# Side-chain swaps in a minibinder against a Stanieria DUF2007 protein

The target was a DUF2007 domain-containing protein from Stanieria.

Target sequence: MSWITVRMTKARWEAELMQQILAAYDIPSRVIDIGVGIYFGQGSQAALQVHTKNQWTALLLLSSPEDH

Starting binder sequence: DNEARSTKYLIKLLKKLVRHLVKKKKFSGKEKKRIRNIKKNARDLIEYIRTFADELGEEAEEFIEEVEELIEILEELLA

Here is the predicted structure of the unmutated complex.
């Protein structure tokens, strides 16, 4: 079982909001802070990760939330 | 612009999430904690919009109003 990044965000709260969508559809996910210790500003990019078996479902859920 | 596109995307995600929650009508303690977390992230989105208001222009206030309406719905679900 391995984790794969499905979104990179410029702030943790953005990834957390995306995680809430995945959680609503019972997709396990994690948010990893990237750039902890970057000197200026809020600093941290974040990665939203899911298990590889859920990659395509997560990408679908996170794509355009409504019709195109 | 990147900020406007990002904001529109996040508002659409939030709308999808709120619409999903409204259909359920009843929530467990865990689900209520999730709704509180969603409210927190919606407030983070408002702060983002205010931070980039100059770049977002007139749309900034419209975006904030949309998010505030979604927060009101979330609060009603918790009541």
């Amino acid at each position: 079982m391995s984790w794969i990044t499905v979104r990179m965000t410029k702030a943790r709260w953005e990834a957390e909001l995306m995680q809430q969508i995945l959680a609503a559809y019972d997709i396990p996910s994690r948010v990893i802070d990237i750039g902890v210790g970057i000197y200026f500003g809020q600093g941290s990019q974040a990665a939203l990760q899911v298990h590889t078996k859920n990659q395509w479902t997560a990408l679908l859920l996170l794509s355009s939330p409504e019709d195109h | 612009d990147n900020e406007a596109r990002s904001t529109k995307y996040l508002i659409k995600l939030l709308k999808k999430l709120v619409r999903h929650l409204v259909k359920k009508k009843k929530f467990s303690g865990k689900e209520k904690k999730r709704i509180r977390n969603i409210k927190k992230n919606a407030r983070d989105l408002i702060e983002y919009i205010r931070t980039f208001a100059d770049e977002l222009g007139e749309e900034a206030e419209e975006f904030i109003e949309e998010v505030e309406e979604l927060i009101e719905i979330l609060e009603e679900l918790l009541a």

Every structure and binding outcome described here was computed rather than measured.

## 1. L10I and H20M

Computationally, the binder carrying L10I and H20M bound less well than the starting design, which remained the incumbent. On the binder's first helix, Ile10 lay against target Trp13 as leucine had, while Met20 kept histidine's contact with target Tyr25 and added Ala24. These contacts did not explain the decline.

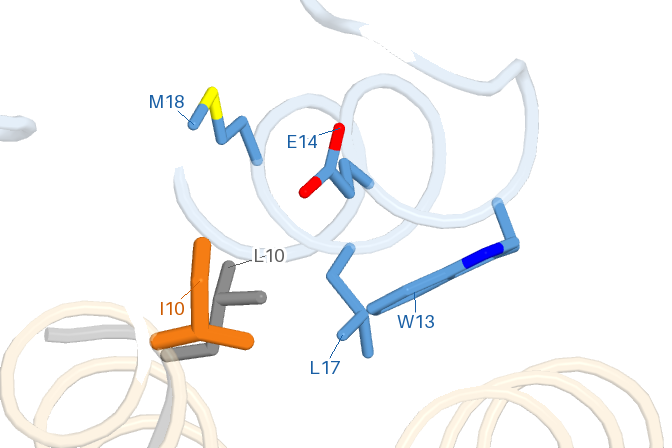
L10I, with the old side chain in gray, the new one in orange, and target Trp13, Glu14, Leu17 and Met18 in blue. Dashes in these pictures mark polar contacts in a single prediction; the text follows the consensus of the predictions, so the two can differ.

## 2. L45I

Here L45I kept predicted binding about steady, and it was not adopted. Both isomers rested on target Trp13 from the binder's second helix, suggesting that the indole ring accepted either aliphatic shape. Binder His20 gained contact with target Ala24, while binder Asn41 lost its hydrogen bond to target Glu16.

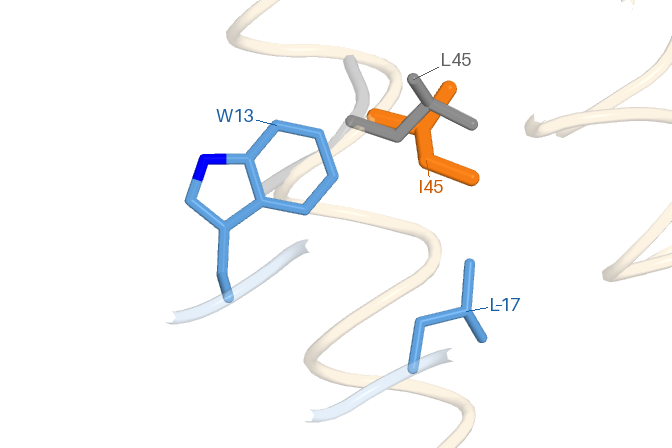
L45I beside target Trp13 and Leu17.

## 3. L17Y and R19Y

L17Y and R19Y in the binder were expected to lower affinity. Binder Leu17 had packed against target Gln20 and Ile21, whereas tyrosine met Ile21 and Ala24, and binder Asn41 lost its bond to target Glu16. Position 19 had no stable contact in either form, making the bulkier ring at 17 the likelier, though unproven, cause.

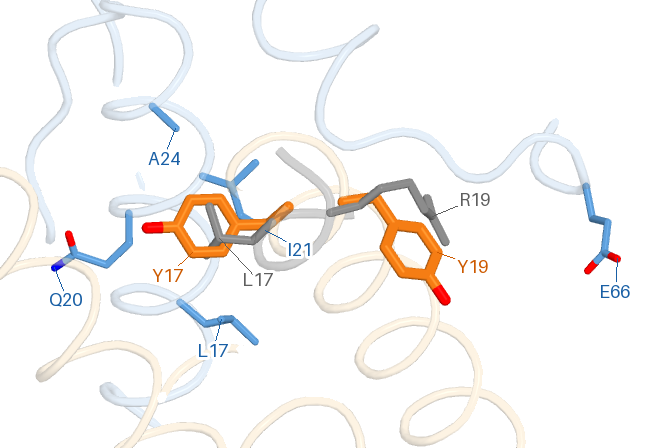
L17Y and R19Y with target Leu17, Gln20, Ile21, Ala24 and Glu66.

## 4. L13F and N37D

Once L13F and N37D were made, the binder was predicted to grip far more loosely than the incumbent. Binder Leu13 had grazed target Met18, Ile21, Leu61, Leu62 and Ser63, and binder Asn37 had brushed target Gln20. The candidate could not be placed reliably, so crowding by phenylalanine and an unwelcome charge both remained possible.

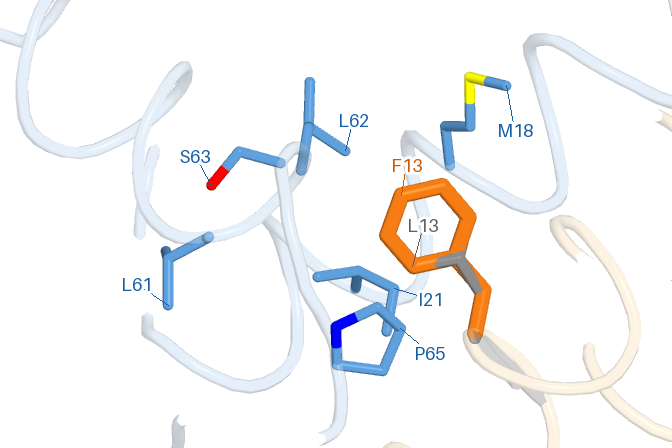
L13F among target Met18, Ile21, Leu61 and Leu62.

## 5. L17K

The computed effect of L17K was strongly unfavorable for binding. Leucine had covered target Gln20 and Ile21, but lysine yielded no trustworthy arrangement of the complex. Burying a charge against nonpolar Ile21 was probably costly.

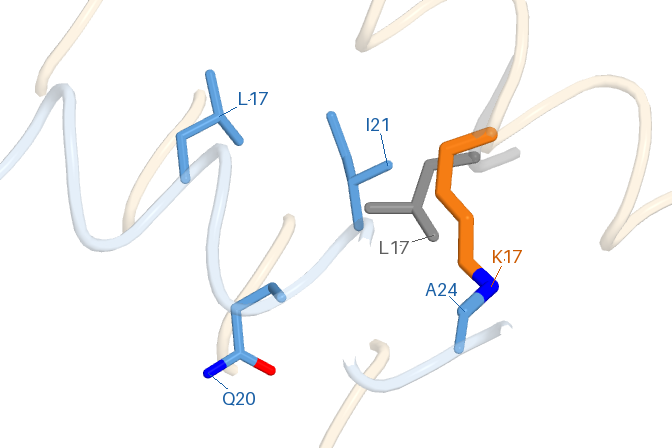
Binder swap L17K facing target Leu17, Gln20, Ile21 and Ala24.

## 6. L13F and R19T

With L13F and R19T, the modelled association seemed to deteriorate sharply, and the binding geometry became uncertain. Binder Arg19 had made no lasting contact, whereas Leu13 faced a largely hydrophobic target patch. The shared fate of both L13F candidates suggested that phenylalanine fitted poorly there, although it was never tested alone.

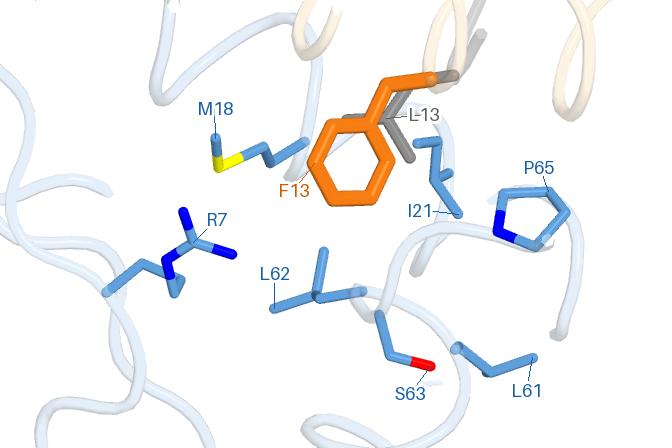
L13F with target Arg7, Met18, Ile21, Leu61 and Leu62.

## 7. Y9H and R19K

Computationally, the binder carrying Y9H and R19K bound far less well than the incumbent and found no dependable position. Binder Tyr9 had packed against target Met18 and Leu62 and hydrogen-bonded to the Leu62 backbone. Histidine, shorter and more polar, may have served neither role, though a contribution from R19K could not be excluded.

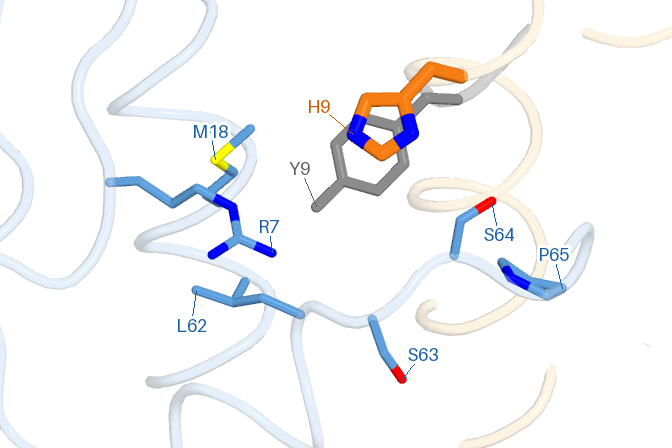
Y9H near target Arg7, Met18 and Leu62.

## 8. K12Y

Here K12Y raised predicted binding greatly, and this candidate became the incumbent. Lys12, on the first helix, had touched target Pro65; tyrosine covered both Pro65 and the loop residue Ser64. Binder Tyr9 also gained contact with Ser64, and binder His20 with target Ala24. Aromatic rings stack well on proline, which plausibly explained the gain.

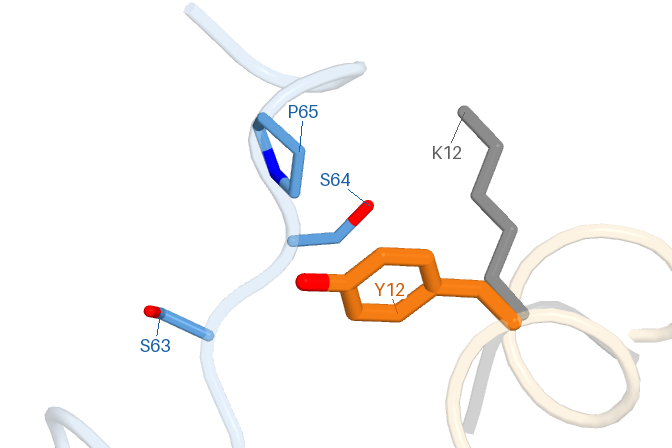
K12Y beside target Ser63, Ser64 and Pro65.

## 9. K8L

K8L was expected to leave affinity essentially intact, and it was not retained. Binder Lys8 had only skimmed target Glu66, and leucine made no persistent contact, so this first-helix position appeared peripheral.

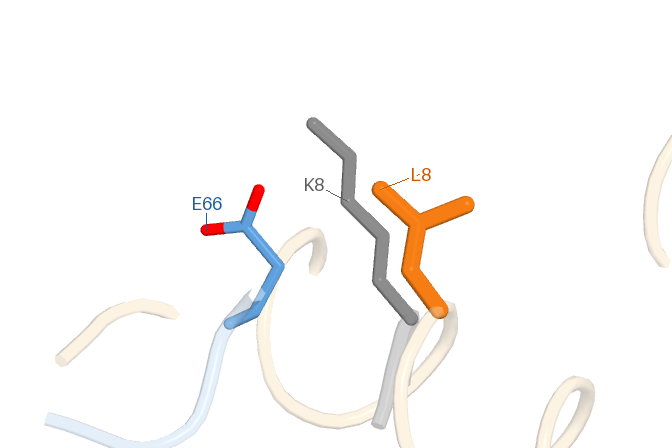
K8L with target Glu66.

## 10. I38A and N41V

Once I38A and N41V were made in the second helix, the modelled grip was looser than the incumbent's. Ile38 had packed against target Gln20, whereas alanine offered a backbone hydrogen bond instead. Val41 kept asparagine's contact with target Leu17. Either the reduced packing or the missing amide could have been responsible.

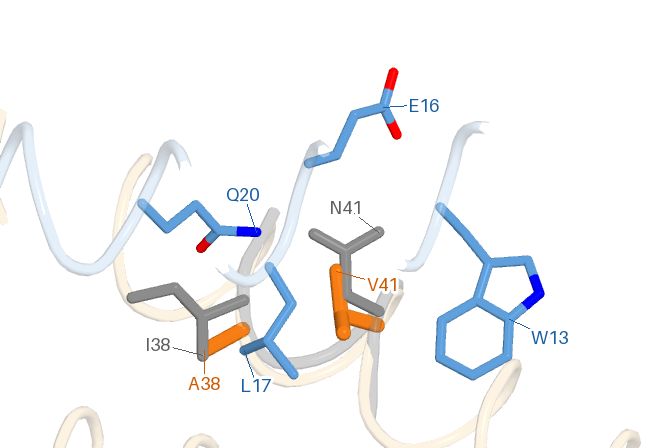
I38A and N41V opposite target Trp13, Glu16, Leu17 and Gln20.

## 11. Y12F and R34N

The predicted effect of Y12F with R34N was unfavorable. Binder Phe12 preserved the contacts with target Ser64 and Pro65, which therefore seemed not to require the hydroxyl. On the second helix, Arg34 had rested on target Ala23, whereas asparagine only grazed target Gln20.

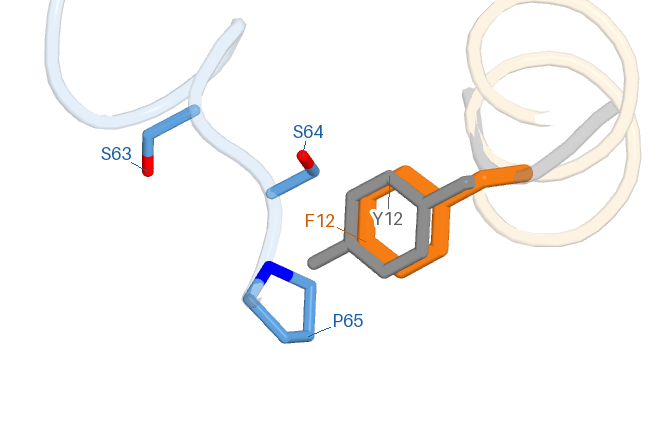
Y12F alongside target Ser63, Ser64 and Pro65.

## 12. R34N

With R34N alone, the computed association also seemed to deteriorate. Packing against target Ala23 again gave way to a marginal contact with Gln20, probably because asparagine lacked arginine's reach. This swap could thus account for the preceding decline without implicating Y12F.

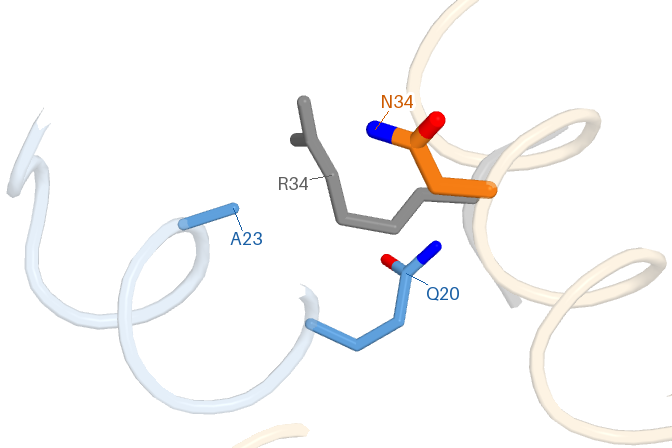
R34N near target Gln20 and Ala23.

## 13. N41Q

Computationally, the binder carrying N41Q bound much less well than the incumbent. Asn41 had lain against target Leu17, and glutamine touched both Leu17 and Glu16, so the contacts alone did not explain the loss. The extra methylene may have displaced the amide in a closely fitted site.

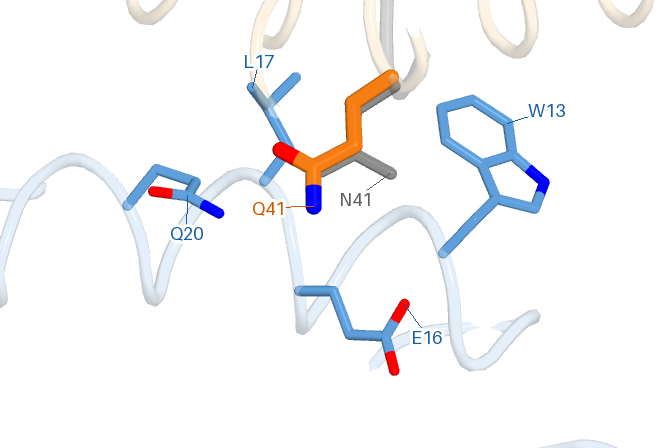
N41Q with target Trp13, Glu16, Leu17 and Gln20.

## 14. Y9K and Y12K

Here Y9K and Y12K lowered predicted binding severely, leaving no reliable complex. Binder Tyr9 had contacted target Met18 and Ser64 and hydrogen-bonded to Arg7 and the Leu62 backbone, while binder Tyr12 had covered Ser64 and Pro65. Flexible, charged lysines presumably replaced these rings poorly. Because Y12K undid the earlier gain, the separate cost of Y9K was unknown.

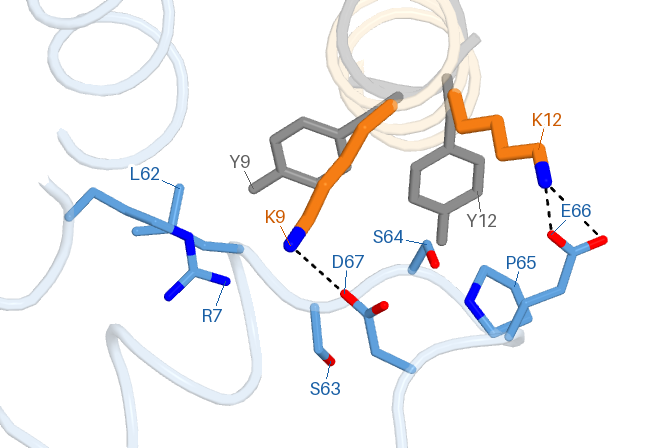
Y9K and Y12K near target Arg7, Leu62, Ser64 and Pro65.

## 15. K16I and L45W

K16I and L45W were expected to reduce affinity greatly. Binder Lys16 had donated a hydrogen bond to the backbone of target Leu61, which isoleucine's side chain could not do. Binder Trp45 still met target Trp13, but binder Asp44 lost that partner and Asn41 lost target Leu17, perhaps through crowding. A new salt bridge from binder Glu3 to target Lys10 evidently did not compensate.

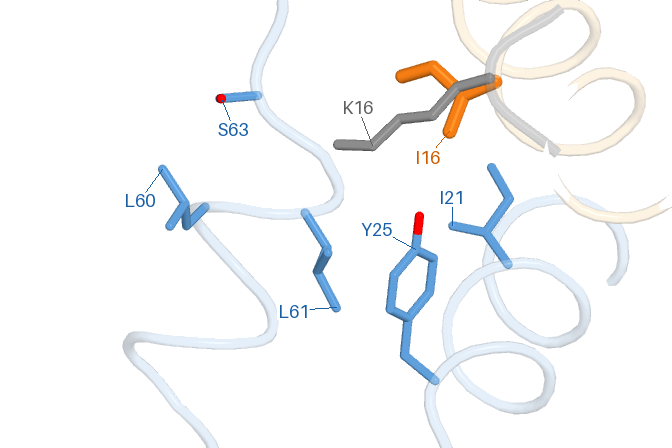
K16I beside target Ile21, Tyr25 and Leu61.

## 16. N41S

Once N41S was made, the binder was predicted to hold the target more loosely. Serine scarcely reached target Leu17, against which asparagine had packed. Despite new polar contacts elsewhere, binder Leu17 lost target Gln20 and binder His20 lost target Ala24. Alongside the valine and glutamine candidates, this suggested a preference for asparagine's particular size and shape.

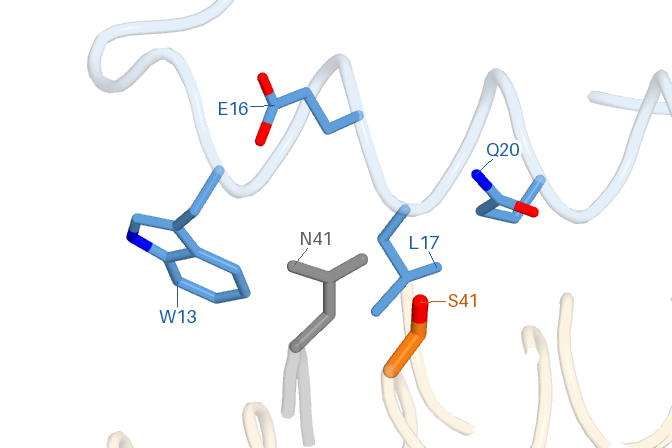
N41S facing target Trp13, Glu16, Leu17 and Gln20.

## 17. L10Y and K24I

The computed effect of L10Y with K24I was favorable, and both swaps were kept. Binder Leu10 had packed only against target Trp13; tyrosine also reached target Glu14 and Leu17 and hydrogen-bonded to Glu14. Nearby packing shifted, with target Tyr25 passing from binder His20 to Lys16. Binder loop position 24 had no stable contact before or after, so the tyrosine's ring and hydroxyl were the likelier contributors, although the swaps were not separated.

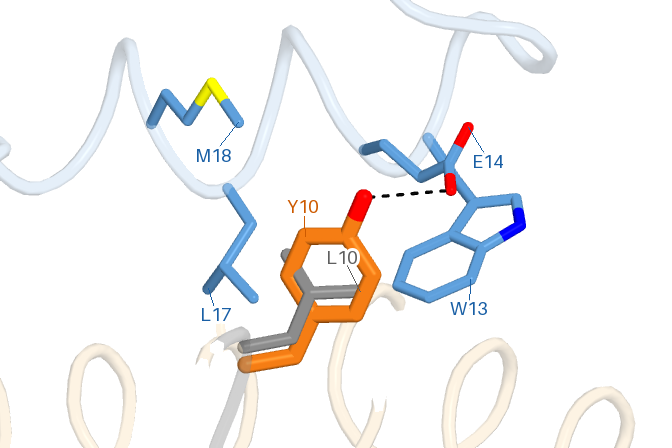
L10Y among target Trp13, Glu14, Leu17 and Met18.

## The final design and the target's preferences

The best design carried L10Y, K12Y and K24I. Its interface was modelled with confidence, and its predicted binding far exceeded that of the starting design.

Final binder sequence: DNEARSTKYYIYLLKKLVRHLVKIKKFSGKEKKRIRNIKKNARDLIEYIRTFADELGEEAEEFIEEVEELIEILEELLA

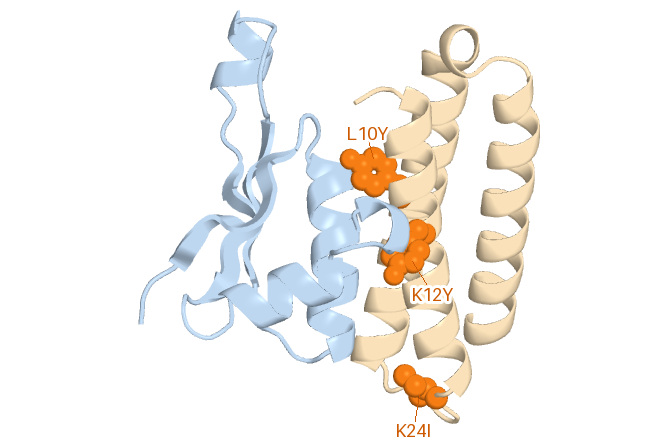
The final complex, with the target in pale blue, the binder in pale orange and the side chains that differ from the start as orange spheres.

On the binder's first helix, the predictions favored tyrosine at 9 for target Met18 and the Leu62 backbone, tyrosine at 10 for target Trp13 and Glu14, and, most clearly, an aromatic ring at 12 against target Ser64 and Pro65. They favored keeping leucines at 13 and 17 around target Ile21, and lysine at 16 to bond with the target's Leu61 backbone, with binder His20 meeting target Ala24.

On the second helix, they favored the long Arg34 against target Ala23, Ile38 against target Gln20, and Asn41 beside target Glu16 and Leu17. Binder Asp44, Tyr48 and either leucine or isoleucine at 45 surrounded target Trp13.

Single swaps argued against lysine at binder position 17, a short asparagine at 34, and either lengthening or shortening Asn41. Paired swaps cautioned, less directly, against aromatic bulk at 13, 17 or 45, and against giving up Tyr9 or Lys16.